Biochemist: The target is EIICBA-Mtl from Eubacteriales: METIGLYTNQTLLLTGAEAKNEEEIIRLLAGKALEQGLIEPEFITAVLAREKEYPTGLPTAVPIAIPHIHDGCLKSFFSMAVLKEPVSFKCMGDPDETVDAPLVFLFGITDPSYQTAVLKKFSTIFQDEEVLQRLKDMTDPEELMHQMKELLDTYLVTE

The starting design is a 69-residue minibinder: NEEDEEEKEYLFDILLAIVRVGSYVKRNDDEEVKKIYEEIKKYFEEGNYEETRKLLKEAFALIKERRRQ

Predicted starting complex, target first:
Amino acid sequence: METIGLYTNQTLLLTGAEAKNEEEIIRLLAGKALEQGLIEPEFITAVLAREKEYPTGLPTAVPIAIPHIHDGCLKSFFSMAVLKEPVSFKCMGDPDETVDAPLVFLFGITDPSYQTAVLKKFSTIFQDEEVLQRLKDMTDPEELMHQMKELLDTYLVTE
Amino acid sequence: NEEDEEEKEYLFDILLAIVRVGSYVKRNDDEEVKKIYEEIKKYFEEGNYEETRKLLKEAFALIKERRRQ
Repeated sequence: METIGLYTNQTLLLTGAEAKNEEEIIRLLAGKALEQGLIEPEFITAVLAREKEYPTGLPTAVPIAIPHIHDGCLKSFFSMAVLKEPVSFKCMGDPDETVDAPLVFLFGITDPSYQTAVLKKFSTIFQDEEVLQRLKDMTDPEELMHQMKELLDTYLVTE
Repeated sequence: NEEDEEEKEYLFDILLAIVRVGSYVKRNDDEEVKKIYEEIKKYFEEGNYEETRKLLKEAFALIKERRRQ
């Protein structure tokens, strides 16, 4: 459990994903994590409730959403979707506003004190328009996995 | 009840809030919020998360106030 990176694999990185709303995309991503033993079912209930109470939509150059929780997380991981059509999320810190996010990142973090460096790398990614646009344009999960490995380097854990 | 629990953490929420304020600064010519944003980044890099959170709260309040004007 003492890893400084975040686990992921190609099956947790979706391209061309389709969802009607934020609940559907969160359930899709979390469902794959559940199938792989990364979370307990309670994680899904908790992250959906958290998104409603503390929305994570960000009006970055390419809008994004970052649903995340630590409850029910068995292994620190991330999953993401490049959506075929953007999905509306309420804005962080301003729930009267929404963003149409073509990129959704789901994070499960057991203890954020061990993941500080990788989370900082993600914050840099989220502020980089060229990177976000490149991710938004991905159509091949294998290419998406290679891109994420390049961006996160040793902080992307596959085991 | 819930208010007590949310204040314990968390570095990721701080990082995302910083991204939120930075996004506003990039799209708006708002010198007051920009100045606070620079202070937020400074205290965050120094590891002073208490001051960082305080300034983020100020920045969010100003952003909301500016939308009503």

Where does it sit?

Structural biologist: Its first helix lies across a hydrophobic patch including target L58, I66, M92, F107, L119 and F126, bordered by R50 and H68. Helix 2 meets target K120, and helix 3 reaches target G93, D94 and E97. All structures and outcomes here are computed, with nothing measured at the bench.

Biochemist: In helix 1, E7, K8 and E9 lack steady contacts, while R20 meets target L58, P59 and the M92 backbone. Is combining E7S, K8A, E9V and R20E deleterious to binding?

Structural biologist: No, it is predicted to be advantageous, and becomes the baseline. V9 reaches target H70, A8 grazes the target, and L16 gains target L58. E20 keeps its packing, but its hydrogen bond moves to the target's G93 backbone. The helix may sit more snugly, though no single mutation can be credited.

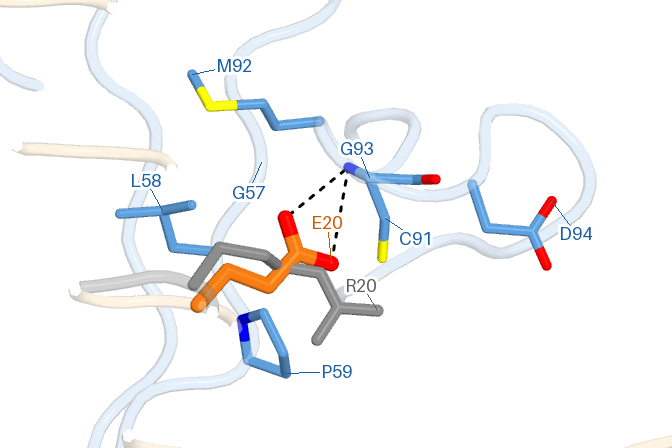
R20E near target L58, P59 and G93, with the old side chain gray, the new orange and target residues blue. Each close-up shows one of several predicted models, with close polar atoms joined by dashes; the text follows the consensus of the predictions, so the two can differ.

Biochemist: V19 nestles against target L58, S123, F126 and Q127, E20 meets target P59, and K26 and Y37 reach target Q127. What happens with V19L, E20M, K26T and Y37N?

Structural biologist: Predicted binding gets much weaker. No reliable placement emerges, so explanations are tentative: leucine may crowd the valine's site, and threonine may fall short of K26's hydrogen bond.

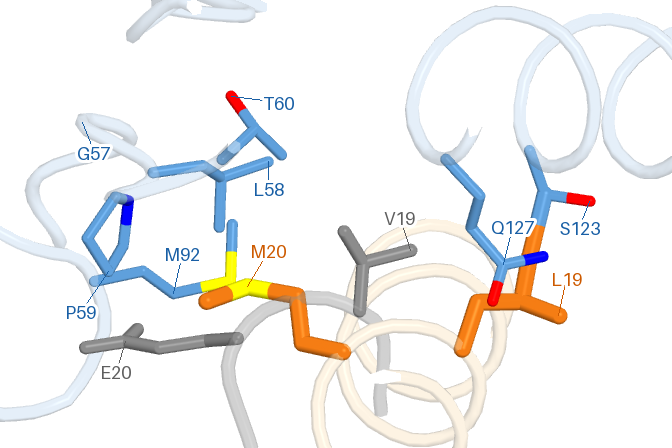
E20M and V19L beside target L58, P59 and Q127.

Biochemist: V9 touches target H70, L11 target T116, and F12 target I66, H68, F107 and L119. R67 pairs with target D94 and E97. Does the V9I, L11R, F12Y, R67F design lose affinity?

Structural biologist: Yes, a large loss is predicted, with no dependable pose. Burying a hydroxyl at 12 and removing salt bridges could both cost.

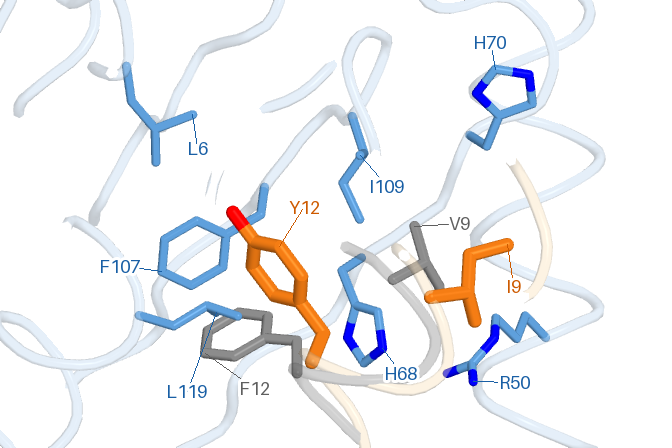
F12Y and V9I near target H68, H70 and F107.

Biochemist: D13 salt-bridges target R50 and hydrogen-bonds to H68, while helix 3's F60 and K64 rest on target G93 and D94. Are D13Y, F60L and K64D deleterious?

Structural biologist: Yes, severely in the prediction, which leaves the docking uncertain. Plausibly, tyrosine sacrifices a charge pair while D64 repels target D94.

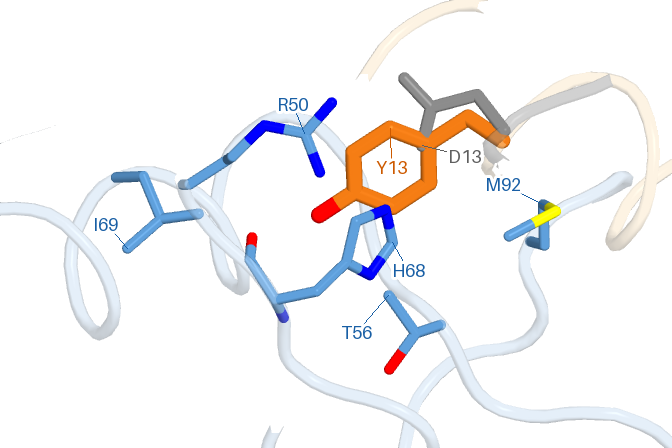
D13Y overlaid on the baseline pose near target R50 and H68.

Biochemist: L16 sits among target L58, I66, M92 and F126, V19 shares that patch, and S23 brushes target P59 and T60. What happens with L16I, V19I and S23G?

Structural biologist: Modelled binding weakens sharply, without a clear pose. The patch may be selective about shape, and glycine could loosen the helix.

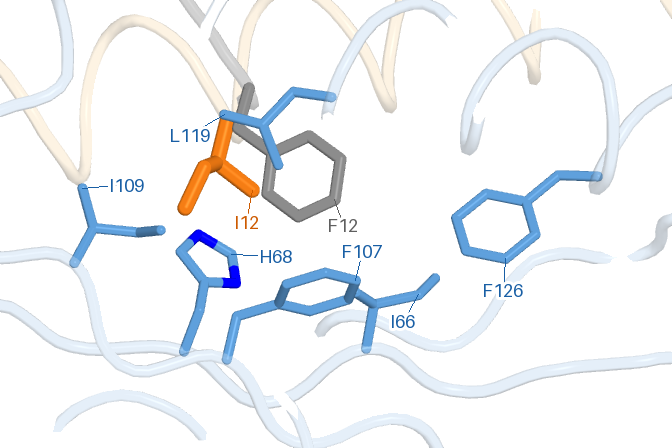
F12I beside target I66, H68 and F107.

Biochemist: Keeping the designs in order, F12I, S23I and F60V come just before that set. F12 contacts target I66, H68, F107 and L119, S23 skims target T60, and F60 covers target G93. Does this design lose affinity?

Structural biologist: Yes, predicted affinity falls far below the baseline. I12 trades target I66 and F107 for I109, I23 meets target T60 and Q127, and V60 keeps target G93. R67 also loses its bridge to target D94. Isoleucine may underfill the ring's pocket. Like this design, the L16I, V19I and S23G set that follows it is not carried forward.

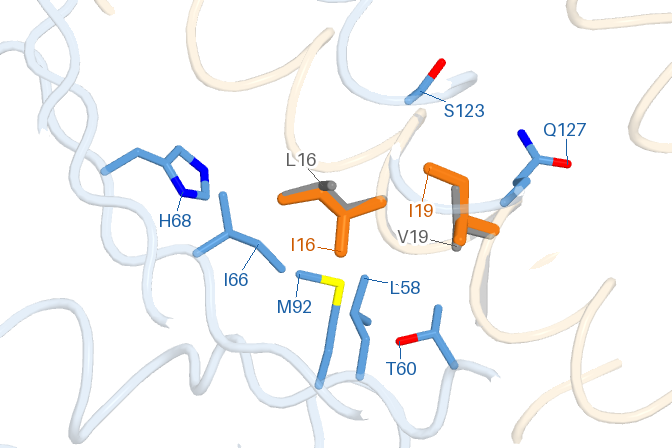
V19I and L16I overlaid on the baseline pose near target L58, I66 and S123.

Biochemist: S7 has no steady partner, L15 lies against target L119, K120 and S123, and L16 occupies the hydrophobic patch. Are S7T, L15V and L16N deleterious?

Structural biologist: Yes, they are predicted to be highly damaging, and the binder's position is unresolved. Valine shortens the reach, and asparagine probably pays to bury its amide.

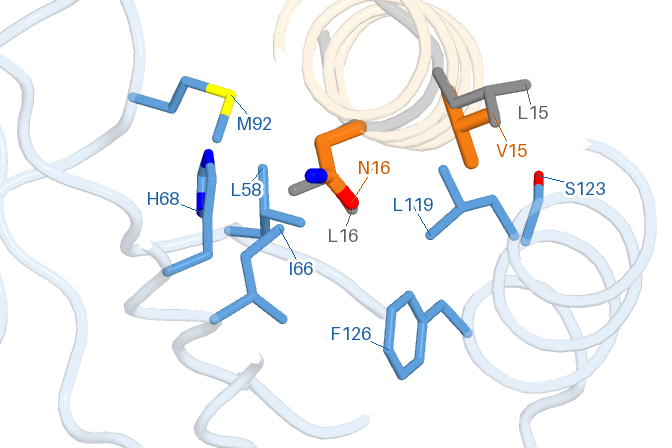
L16N and L15V among target I66, M92 and L119.

Biochemist: F12 and V19 cover that patch too, E20 bonds to the target's G93 backbone, and helix 2's F44 leans on target K120. What happens with F12Q, V19G, E20D and F44R?

Structural biologist: Computed binding gets far weaker, with no convincing complex. Much nonpolar surface disappears, and R44 may repel target K120.

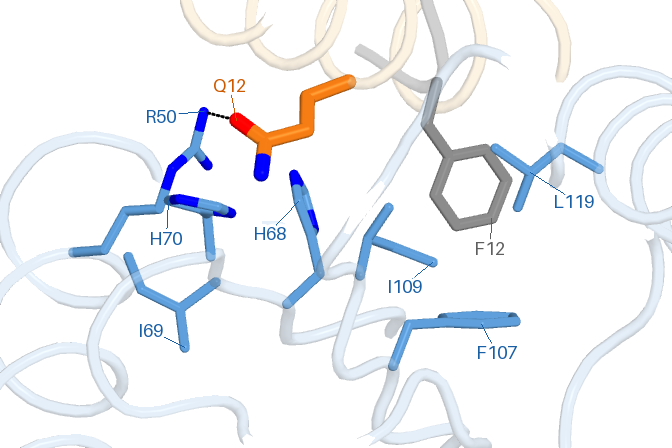
F12Q near target H68, F107 and L119.

Biochemist: L16 contacts target I66 and its neighbours, Y37 grazes target Q127, and K64 meets target D94. Does the L16W, Y37L, K64Y design lose affinity?

Structural biologist: Yes, a steep drop is predicted. There is no trustworthy pose, but tryptophan may be too bulky for the leucine's space.

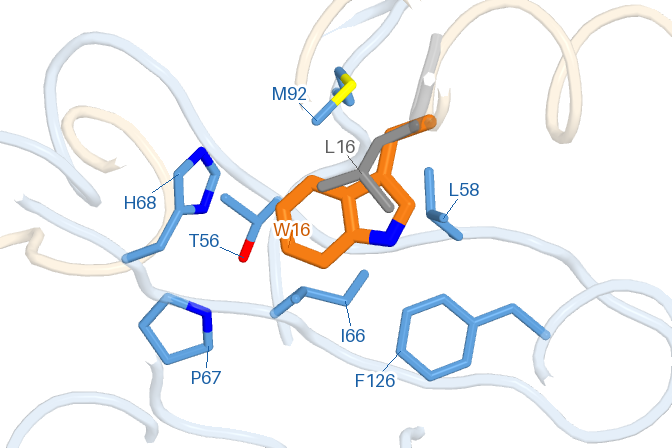
L16W overlaid on the baseline pose among target L58, I66 and M92.

Biochemist: In helix 1, A17 brushes target M92 and G22 has no steady contact, while K64 again lies against target D94. Are A17G, G22A and K64A deleterious?

Structural biologist: No, they are predicted to help, and this becomes the baseline. G17, A22 and A64 only skim target M92, Q127 and D94, respectively, and V9 leaves target H70. The contacts don't explain the gain, though alanine at 22 might steady the helix.

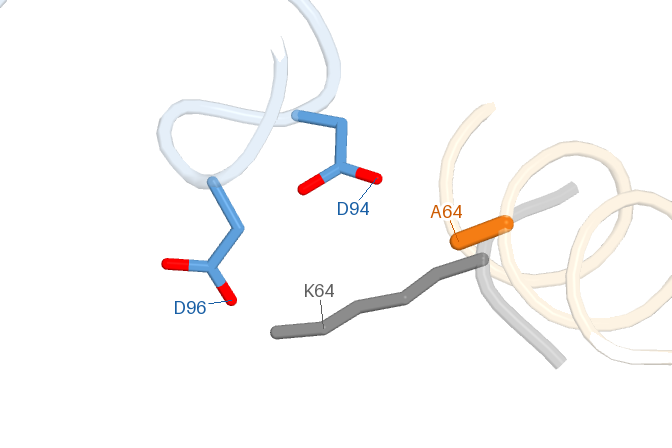
K64A near target D94 and D96.

Biochemist: In this baseline, E5 touches target H70 and S23 target T60, while F12 and L15 flank target L119. What happens with E5D, F12W, L15R and S23E?

Structural biologist: Binding is expected to weaken greatly, and no arrangement is reliable. A larger ring at 12 and a charge at 15 could each disrupt hydrophobic packing.

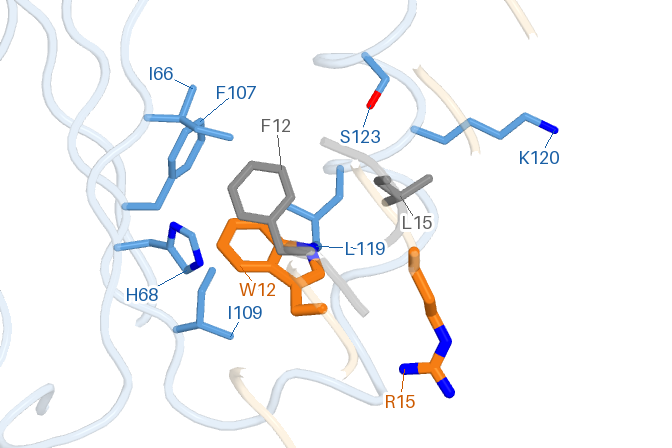
F12W and L15R beside target F107, L119 and K120.

Biochemist: E5 also lies near the target's acidic D71, S23 meets target T60, and R67 bridges to target D94. Does the E5Q, S23T, R67Y design lose affinity?

Structural biologist: Yes, much of its predicted affinity goes. Q5 retains target H70 and V9 regains it, but T23 makes only glancing contact, Y67 has no steady partner, and K26 loses its bond to target Q127. The missing polar links may outweigh any relief of repulsion.

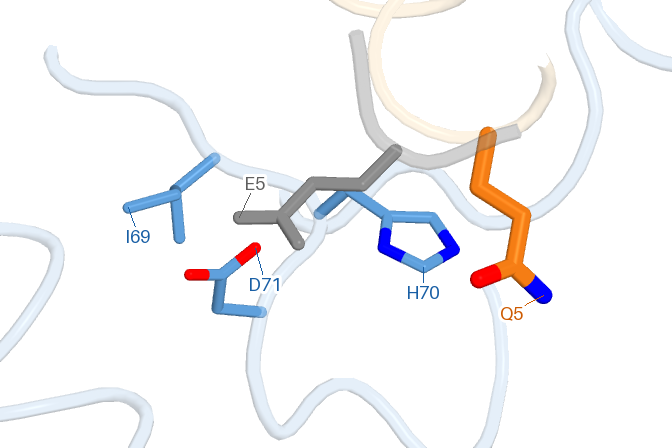
E5Q beside target H70 and D71.

Biochemist: Loop residue E2 has no steady contact, V9 meets target H68 and I69, V19 target F126, and S23 target T60. Are E2L, V9W, V19Y and S23T deleterious?

Structural biologist: Yes, strongly so by prediction, with the pose in doubt. Two large aromatics replacing valines may hold the helix off the surface.

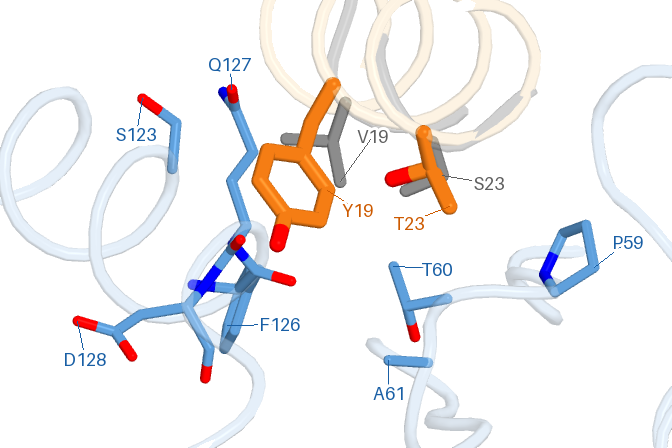
V19Y and S23T overlaid on the baseline pose near target T60, F126 and Q127.

Biochemist: L11 rests on target T116, while F12 and L16 share target I66. What happens with L11F, F12E and L16E?

Structural biologist: Predicted binding gets much weaker, with no settled placement. Burying two carboxylates in a hydrophobic patch is probably costly.

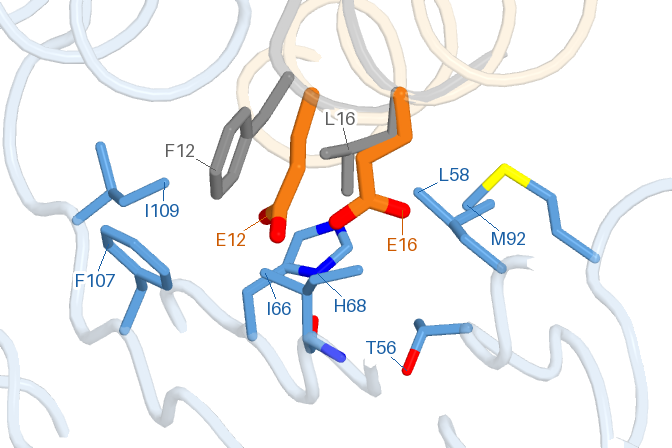
F12E and L16E overlaid on the baseline pose near target I66, M92 and F107.

Biochemist: V19 touches target F126, F44 target K120, and R67 target D94 and E97. Does the V19H, F44P, R67P design lose affinity?

Structural biologist: Yes, the computed loss is large and the docking unclear. Prolines may distort helices 2 and 3, and histidine may fit poorly at 19.

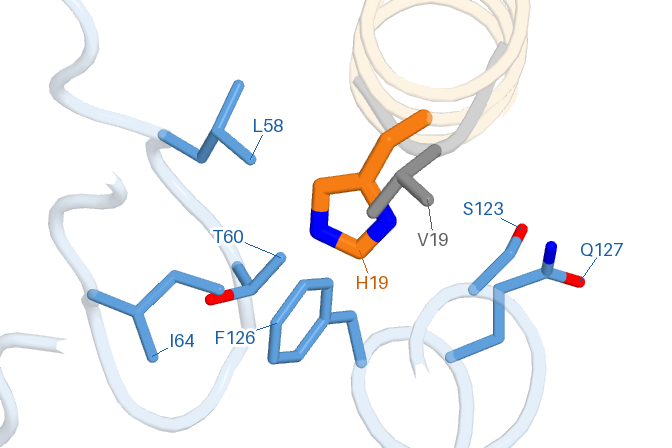
V19H among target L58, S123 and F126.

Biochemist: S7 grazes target P112, A8 meets target H70, I109 and P112, and F12 reaches into the patch by target I66. Are S7K, A8R and F12I deleterious?

Structural biologist: Yes, this is predicted to be far worse. R8 adds hydrogen bonds to target H70 and the T110 backbone, but I12 loses target I66, V9 target I69, and L15 target S123. Both designs containing F12I lose I66, suggesting that extra contacts at the rim cannot replace central packing.

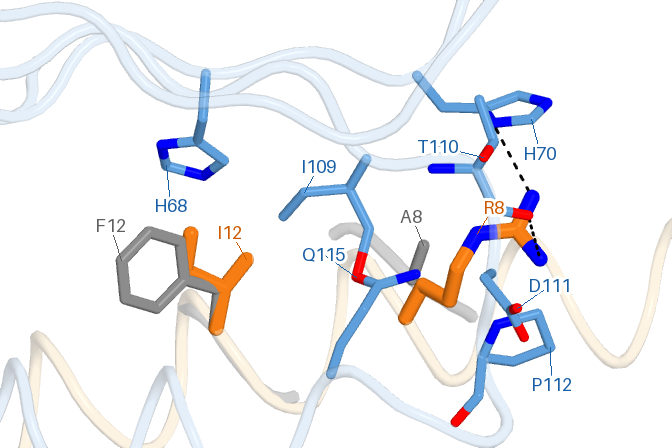
A8R and F12I near target H70, I109 and T110.

Biochemist: E5 contacts target H70, while L15 and V19 share target S123. What happens with E5Y, L15F and V19H?

Structural biologist: Modelled binding weakens greatly, leaving no credible pose. Rings at 15 and 19 may crowd the target's helix.

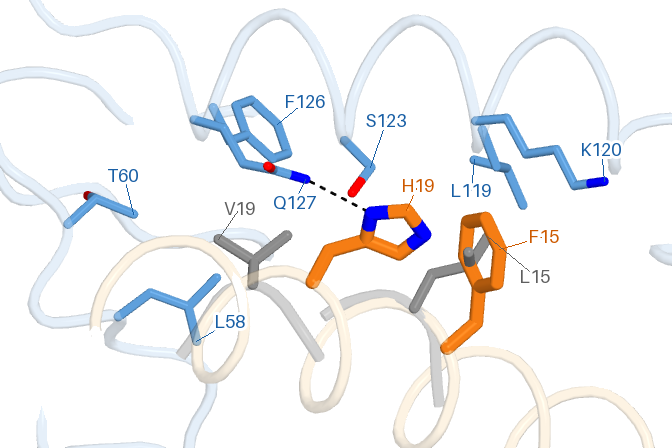
V19H and L15F near target L119, S123 and F126.

Biochemist: Which design comes out best?

Structural biologist: The predictions favor the one carrying E7S, K8A, E9V and R20E together with A17G, G22A and K64A: NEEDEESAVYLFDILLGIVEVASYVKRNDDEEVKKIYEEIKKYFEEGNYEETRKLLKEAFALIAERRRQ

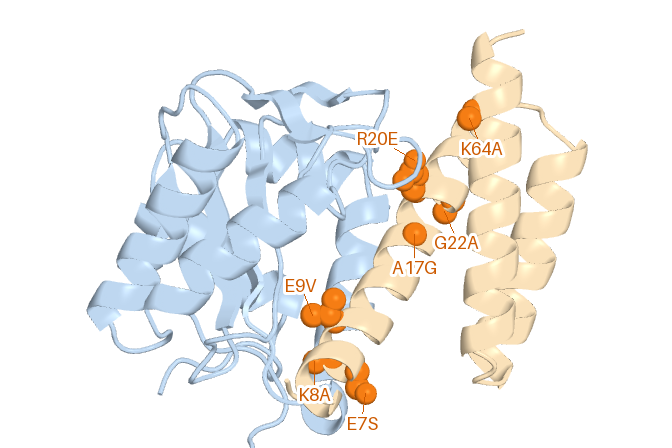
The final complex, with the target pale blue, the binder pale orange and mutated side chains as orange spheres.

Biochemist: So what does this target want from a binder?

Structural biologist: The predictions favor a closely fitted hydrophobic helix face, with phenylalanine at binder position 12, leucines at 11, 15 and 16, and valine at 19. Around it, they favor acidic D13 against target R50, basic R67 against target D94, and E20, K26 and R27 hydrogen-bonding to the target's backbone. Binder F44 and F60 add packing, and small side chains at 8, 9, 22 and 64 accompany the gains.

They disfavor making the central face polar, bulkier or differently branched, removing the salt bridges, and putting prolines in helices. Since the mutations all come in groups, each single-position preference remains an inference.